# An antibody Fv against a large polyvalent protein associated domain-containing protein

Target sequence: MSVTAEATRAIKKELKVLYPELKFSVSMRDYSVVNVILKEGDIDFKQYKTKEGEIYYTDDKRDYFNVNDCHIDSHWKGLARKIFKDILQIIYKHCGRHYDRNAGDMGADYAGWNYFIRVSVGSWCEPYVKKG

Starting heavy (HC) and light (LC) chains, each numbered sequentially: VH: QVQLQQSGAELMKPGASVKISCKATGYTYTNDDSEWVKQRPGHGLEWIGEIAMKSLVAHYNEKFKGKATFTADKSSNTAYMQLSSLTSEDSAVYYCARELFLDYYSLYYWGQGTSVTVSS VL: DIKMTQSPSSMYASLGERVTITCKASQDIRNLLNWFQQKPGKSPKTLIYRATRLKDGVPSRFSGSGSGQDYSLTISSLEYEDMGIYYCLQDTLYPYTFGSGTKLEIK

Predicted complex (target, then binder):
Amino acid sequence: MSVTAEATRAIKKELKVLYPELKFSVSMRDYSVVNVILKEGDIDFKQYKTKEGEIYYTDDKRDYFNVNDCHIDSHWKGLARKIFKDILQIIYKHCGRHYDRNAGDMGADYAGWNYFIRVSVGSWCEPYVKKG
Amino acid sequence: QVQLQQSGAELMKPGASVKISCKATGYTYTNDDSEWVKQRPGHGLEWIGEIAMKSLVAHYNEKFKGKATFTADKSSNTAYMQLSSLTSEDSAVYYCARELFLDYYSLYYWGQGTSVTVSS
Amino acid sequence: DIKMTQSPSSMYASLGERVTITCKASQDIRNLLNWFQQKPGKSPKTLIYRATRLKDGVPSRFSGSGSGQDYSLTISSLEYEDMGIYYCLQDTLYPYTFGSGTKLEIK
Repeated sequence: MSVTAEATRAIKKELKVLYPELKFSVSMRDYSVVNVILKEGDIDFKQYKTKEGEIYYTDDKRDYFNVNDCHIDSHWKGLARKIFKDILQIIYKHCGRHYDRNAGDMGADYAGWNYFIRVSVGSWCEPYVKKG
Repeated sequence: QVQLQQSGAELMKPGASVKISCKATGYTYTNDDSEWVKQRPGHGLEWIGEIAMKSLVAHYNEKFKGKATFTADKSSNTAYMQLSSLTSEDSAVYYCARELFLDYYSLYYWGQGTSVTVSS
Repeated sequence: DIKMTQSPSSMYASLGERVTITCKASQDIRNLLNWFQQKPGKSPKTLIYRATRLKDGVPSRFSGSGSGQDYSLTISSLEYEDMGIYYCLQDTLYPYTFGSGTKLEIK
């Protein structure tokens, strides 16, 4: 399993079924990076930050942010937490196992990640468009 | 088949602590949440909080902070809730529920309930 | 906290009747609304999740509808096994909150 054009299309399709009110961009780079951007929706993410999330995501006035996929449970609550977890699960379904702890003793200095994930709400040049 | 098995009924004295277990079987998924719910006769259902089974991060209803503490054992797929400083108000049936991401839609599966009775 | 106002609190209905139970949220919960059935002495069982999605194994006479703040559970043709207490749950915002329940009895 790897990051492919077919996988990115499948991810986008499932996200649209699950969240038809949200608009996503799903892309890949070098068969090694999957990029999921939530471009538009009717969600105000501020209300879904935990205390730890408020510390980590320090500028609530910024119109975009990169989601730390390692700390979704500690940074987010409620709907936002569910959305970000769903995104990760759908990525794993189509791109395969993200981390392989059994990369073996022969590859001890070999990284355990089989590909890289980037999830964001908006992007630097194209901020998240909140509707409604 | 997903099944949640809770520990048995408890008769407790005021001021004591009790620990309720909830073991899930029939799947091995790791990105689920373990929910805890209180039911008193005539008071409906109250959400106590949840613990993410993968990260072990817990979130509590403010009403139950200091009363309930969540832990879990990932190897046995078992969640625990400890209730401290028991009073008669803690007498209830306590449910665990798992929010599972099967087929990429999360939904709840429930344990059979654990009755806790605090005698004065 | 999001208040869930469930109606009616109890009702009697005849076999084969169409039954509708409602939940109104105090704010938009974005279809993160679950319906559970609880029979006497038993744990709750999930009927509907995401407002409209029927859990596998639940009879097709059950359906969920609604959006925003207003949600409904419908039983198209009541059967004896449908007696019990029905609860809604929003899981959009902490704390998660339940409706007060609807006791359904057959006359």

Structures and effects on binding are all computed predictions, presumably reasonable but never measured.

## The heavy-chain loops

HC His59Ser is predicted to bind far worse than the starting design, the first template. The CDR-H2 histidine hydrogen-bonds to the backbone of target Asp73, which serine is probably too short to reach. The variant has no reliable modelled placement.

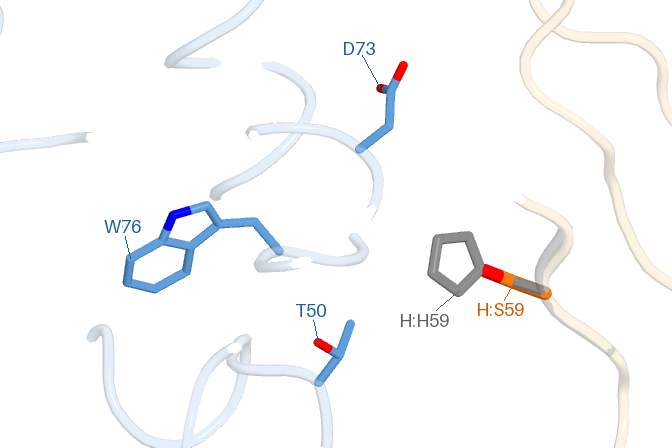
HC His59Ser overlaid on the template's pose near target Asp73 and Trp76, with the old side chain gray, the new one orange and target residues blue. Throughout, dashed lines are the polar contacts of just the one model drawn; a bond that most other predictions lack is treated as absent in the text.

HC Tyr104Asn is predicted to improve binding and becomes the template. In CDR-H3, the tyrosine rests against target Ile90 and Lys93, whereas asparagine hydrogen-bonds to Lys93. A smaller side chain may fit better here, although contacts also shift elsewhere, with HC Asn31 leaving target Gln89.

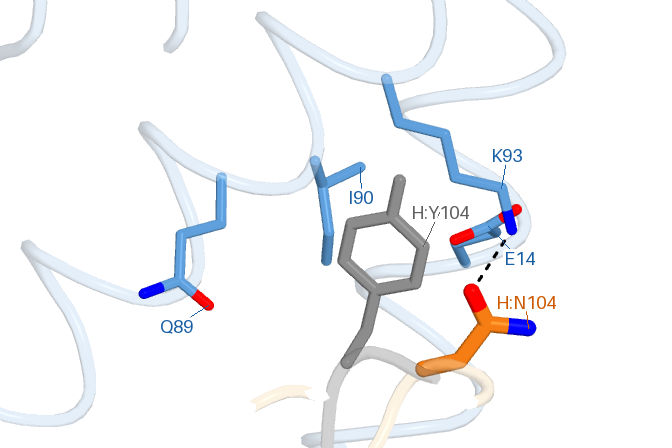
HC Tyr104Asn beside target Ile90 and Lys93.

## The light chain around target Leu79

LC Arg30His comes out ahead in the prediction and is carried forward. The CDR-L1 arginine forms a salt bridge with target Asp42 and a hydrogen bond to its backbone. Histidine gives up both but still lies against target Asp42 and Leu79. Its compact ring may suit this spot, though the contacts do not clearly explain the gain.

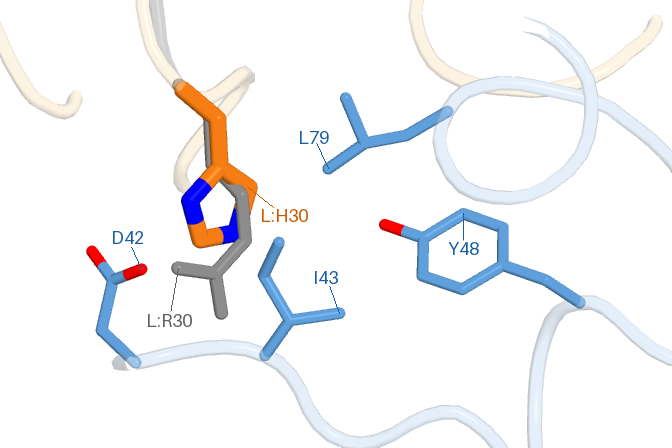
LC Arg30His with target Asp42 and Leu79.

LC Thr92Asn leaves predicted binding about the same, so threonine stays. Both residues make a backbone-to-backbone hydrogen bond from CDR-L3 to target Leu79. Asparagine trades packing on Leu79 for packing and a hydrogen bond with target Tyr48, apparently an even exchange.

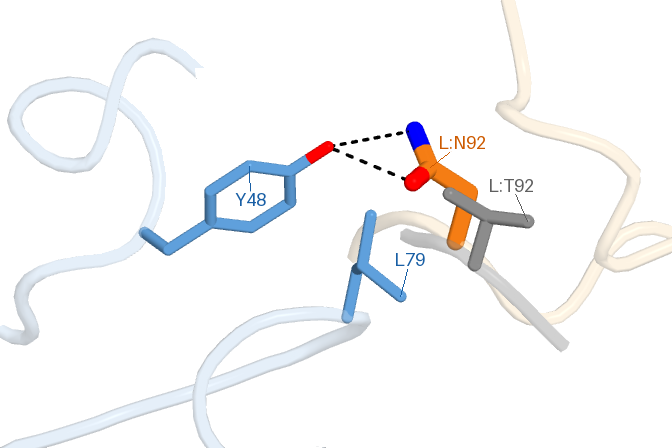
LC Thr92Asn between target Tyr48 and Leu79.

## The heavy chain along the target's helices

HC Asn104Gly comes out level in the prediction and is not kept. In the current template, asparagine touches target Glu14 and hydrogen-bonds to Lys93, while glycine only grazes target Glu14 and Leu18. The earlier gain may therefore owe more to removing tyrosine than to adding a hydrogen bond.

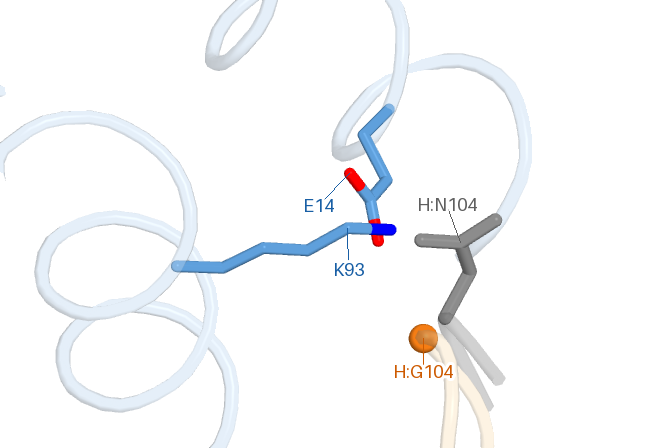
HC Asn104Gly near target Glu14 and Lys93.

HC Asp33Arg with HC Val57Tyr is predicted to impair binding severely, and the template stands. HC Asp33, in CDR-H1, forms salt bridges with target Arg81 and Lys85, and HC Val57, in CDR-H2, sits against target Asp73 and Ser74. The variant cannot be placed with confidence. Arginine facing two positive residues plausibly repels them, but the bulkier tyrosine could also contribute.

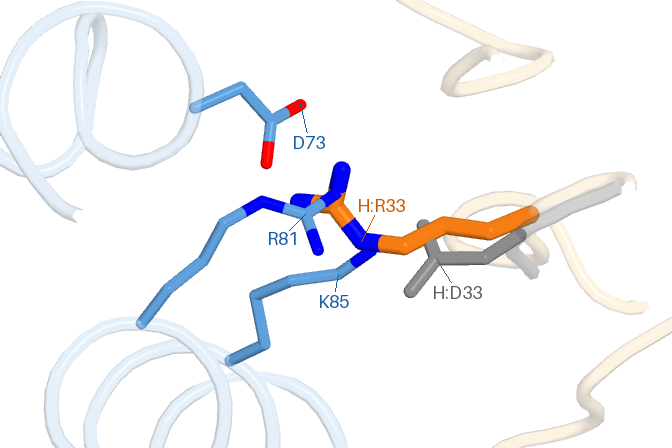
HC Asp33Arg overlaid on the template's pose, with target Asp73, Arg81 and Lys85.

The pair HC Asp33Pro and HC Ala52Trp is predicted to bind worse and is dropped. Proline touches target Arg81 and Lys85 but cannot form the aspartate's salt bridges. In CDR-H2, tryptophan extends alanine's contact with target Asp73 to those same basic residues. HC Asp32 and HC Glu99 pick up salt bridges to target Lys85 and Arg81 respectively, yet these and the added packing seem insufficient to compensate.

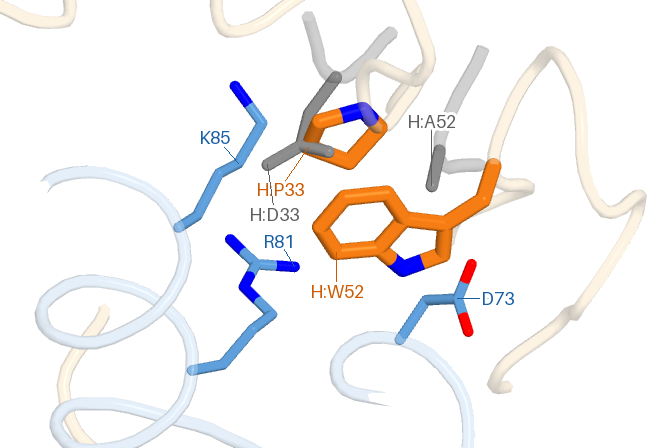
HC Ala52Trp and HC Asp33Pro facing target Asp73, Arg81 and Lys85.

## The rim of the interface

HC Tyr108Phe makes no appreciable difference to predicted binding and is set aside. This CDR-H3 tyrosine only brushes target Lys82, and phenylalanine makes no lasting contact, so the hydroxyl appears dispensable.

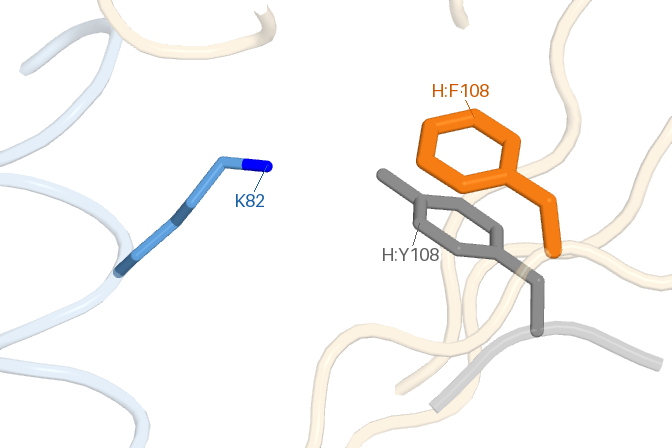
HC Tyr108Phe and target Lys82.

With LC Arg53Lys, predicted binding is essentially unchanged, as is the template. The CDR-L2 arginine scarcely reaches target Val17, and lysine has no consistent partner. HC Asn104 loses its hydrogen bond to target Lys93, again at no evident cost.

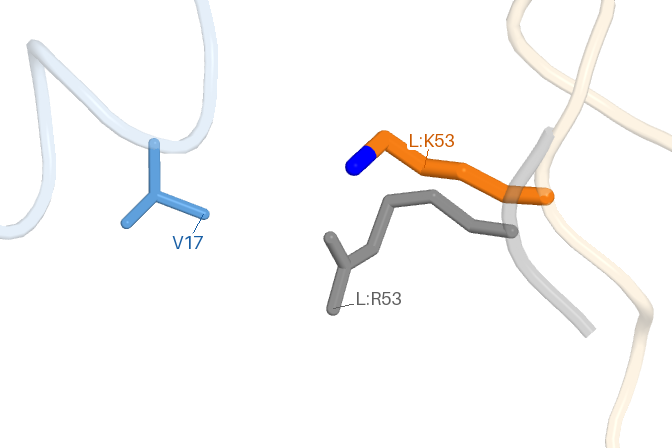
LC Arg53Lys and target Val17.

## Across both chains

Together, HC Val57Trp, HC Asn104Tyr and LC Leu32Trp come out far behind in the prediction and are discarded. HC Trp57 adds target Glu52 to valine's contacts. HC Tyr104 hydrogen-bonds to target Glu14 and touches Leu18, but leaves Lys93. In CDR-L1, LC Trp32 adds target Tyr19 to leucine's contacts with Leu79 and Lys82. Meanwhile, the salt bridge from LC Arg50 to target Asp86 disappears. Three large rings may disturb the fit despite the extra contacts, though none can be singled out.

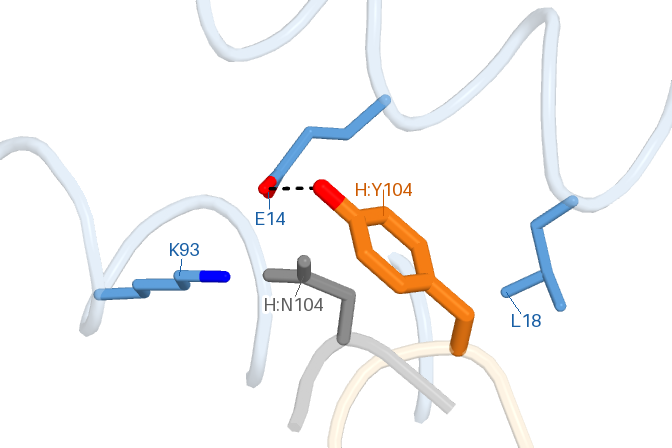
HC Asn104Tyr among target Glu14, Leu18 and Lys93.

The combination of HC Asn104Tyr, LC His30Tyr and LC Thr92Val is predicted to bind much worse and is not retained. HC Tyr104 keeps the hydrogen bond to target Lys93 but loses Glu14, and LC Tyr30 keeps target Leu79 but loses Asp42. LC Val92 preserves threonine's contacts with target Leu79. Restoring HC Tyr104 reverses an earlier gain and probably costs something, but the other mutations may share responsibility.

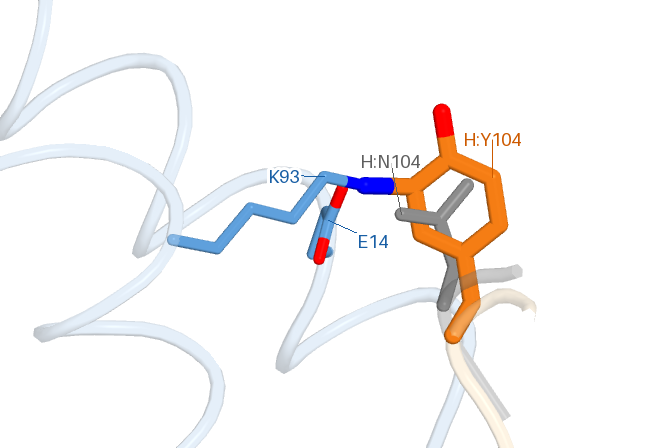
HC Asn104Tyr with target Glu14 and Lys93.

HC Tyr29Phe plus HC Phe101Arg is predicted to bind better, giving a new template. In CDR-H1, phenylalanine loses the tyrosine's hydrogen bond and packing with target Gln89. In CDR-H3, arginine replaces a ring resting on Gln89, lies along target Lys85 and forms a salt bridge with Asp86. That bridge may outweigh the nearby like charge of Lys85, although neither mutation is tested alone.

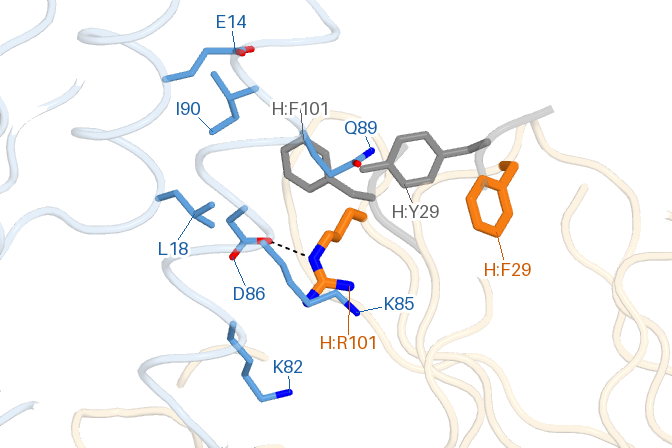
HC Phe101Arg and HC Tyr29Phe near target Lys85, Asp86 and Gln89.

LC His30Tyr with LC Tyr94Lys is predicted to impair binding sharply, so the template holds. The histidine lies against target Asp42 and Leu79, and the CDR-L3 tyrosine against target Lys77. No dependable pose emerges for the variant. The new lysine could repel Lys77, while LC Tyr30, also present in an earlier setback, may be too large.

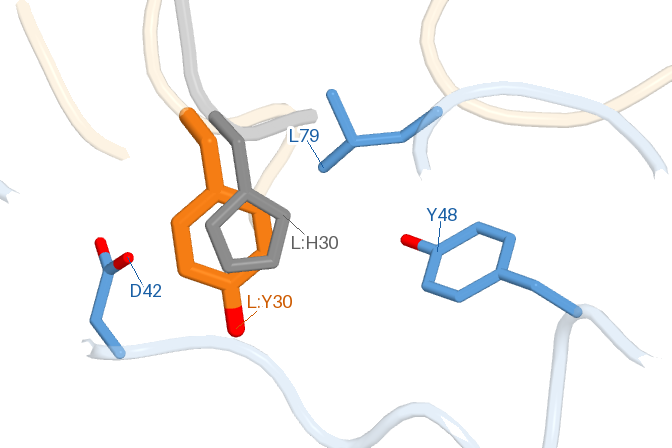
LC His30Tyr overlaid on the template's pose beside target Asp42, Tyr48 and Leu79.

The variant carrying HC Asp33Glu and LC Leu93Ile comes out far behind in the prediction and is abandoned. The aspartate bridges target Arg81 and Lys85 close to the like-charged Asp73, and the CDR-L3 leucine rests on target Tyr48. The variant's placement is too uncertain to show new contacts. Both mutations preserve chemical character, suggesting that side-chain length or branching matters at one or both sites.

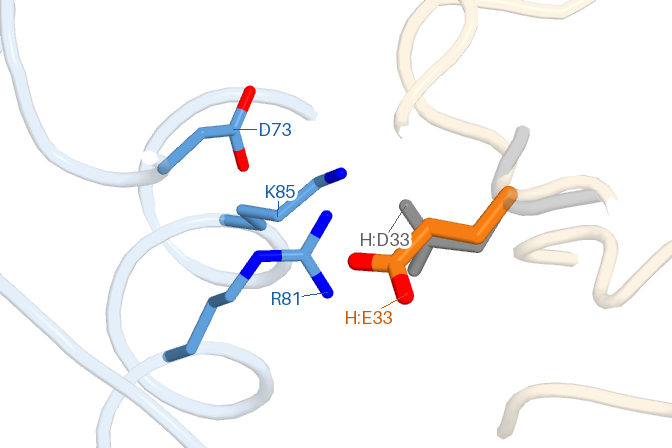
HC Asp33Glu overlaid on the template's pose, with target Asp73, Arg81 and Lys85.

HC Asp103Gly, HC Asn104Gly and LC Tyr94Asp together are predicted to improve binding, and all are kept. HC Asp103 has no steady partner, while HC Asn104 contacts target Glu14 and Ile90. The glycines instead use their backbones to hydrogen-bond to the target, HC Gly103 to Asp86 and HC Gly104 to Lys82. Their flexibility may let CDR-H3 settle against the helix, although HC Glu99 loses its salt bridge to target Lys82. LC Asp94 retains contact with target Lys77, now with a complementary charge, and hydrogen-bonds to the backbone of Gly78. HC Asn104Gly alone was neutral earlier, so the gain probably involves the other mutations.

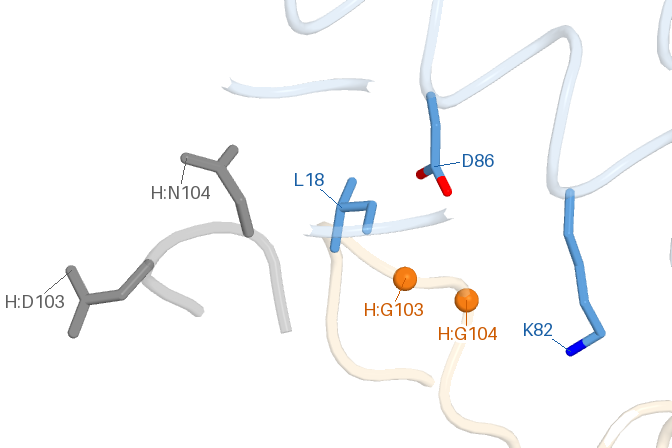
HC Asn104Gly and HC Asp103Gly near target Leu18, Lys82 and Asp86, with the old binder overlaid on the new pose.

## The resulting interface

This last template is the best overall, with a confidently modelled interface and far better predicted binding than the start. It carries HC Tyr29Phe, Phe101Arg, Asp103Gly and Tyr104Gly, plus LC Arg30His and Tyr94Asp.

Final sequences: VH: QVQLQQSGAELMKPGASVKISCKATGYTFTNDDSEWVKQRPGHGLEWIGEIAMKSLVAHYNEKFKGKATFTADKSSNTAYMQLSSLTSEDSAVYYCARELRLGGYSLYYWGQGTSVTVSS VL: DIKMTQSPSSMYASLGERVTITCKASQDIHNLLNWFQQKPGKSPKTLIYRATRLKDGVPSRFSGSGSGQDYSLTISSLEYEDMGIYYCLQDTLDPYTFGSGTKLEIK

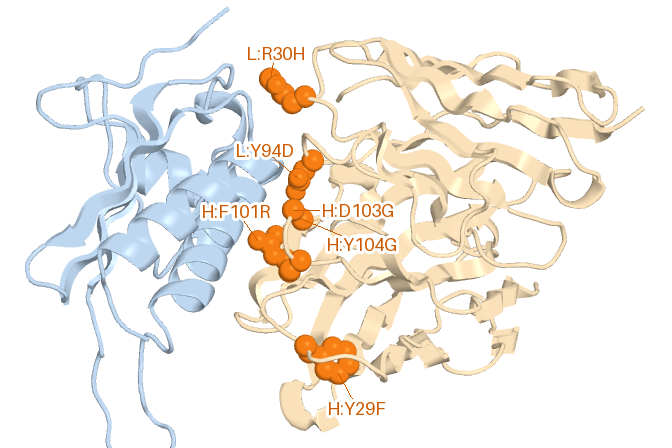
The whole final complex, with the target pale blue, the binder pale orange and side chains that differ from the start as orange spheres.

The predictions favor a binder that matches the charges along the target helix from Leu79 to Ile90. HC Asp33 pairs with target Arg81 and Lys85, HC Glu50 with Arg81, LC Asp91 with Lys82, and HC Arg101 with Asp86. HC His59, the best-supported single residue, supplies a hydrogen bond to the backbone of target Asp73.

Around these, the predictions favor modest side chains: glycines at HC 103 and 104, histidine at LC 30 against target Asp42 and Leu79, and aspartate at LC 94 beside target Lys77. HC Val57, LC Leu32 and LC Leu93 provide nonpolar packing, while HC 108 and LC 53 tolerate conservative changes.

They disfavor serine at HC 59 and tyrosine at HC 104. On weaker evidence, from combined mutations only, they also argue against replacing HC Asp33, placing lysine at LC 94, or putting large aromatics at HC 52, HC 57, LC 30 or LC 32.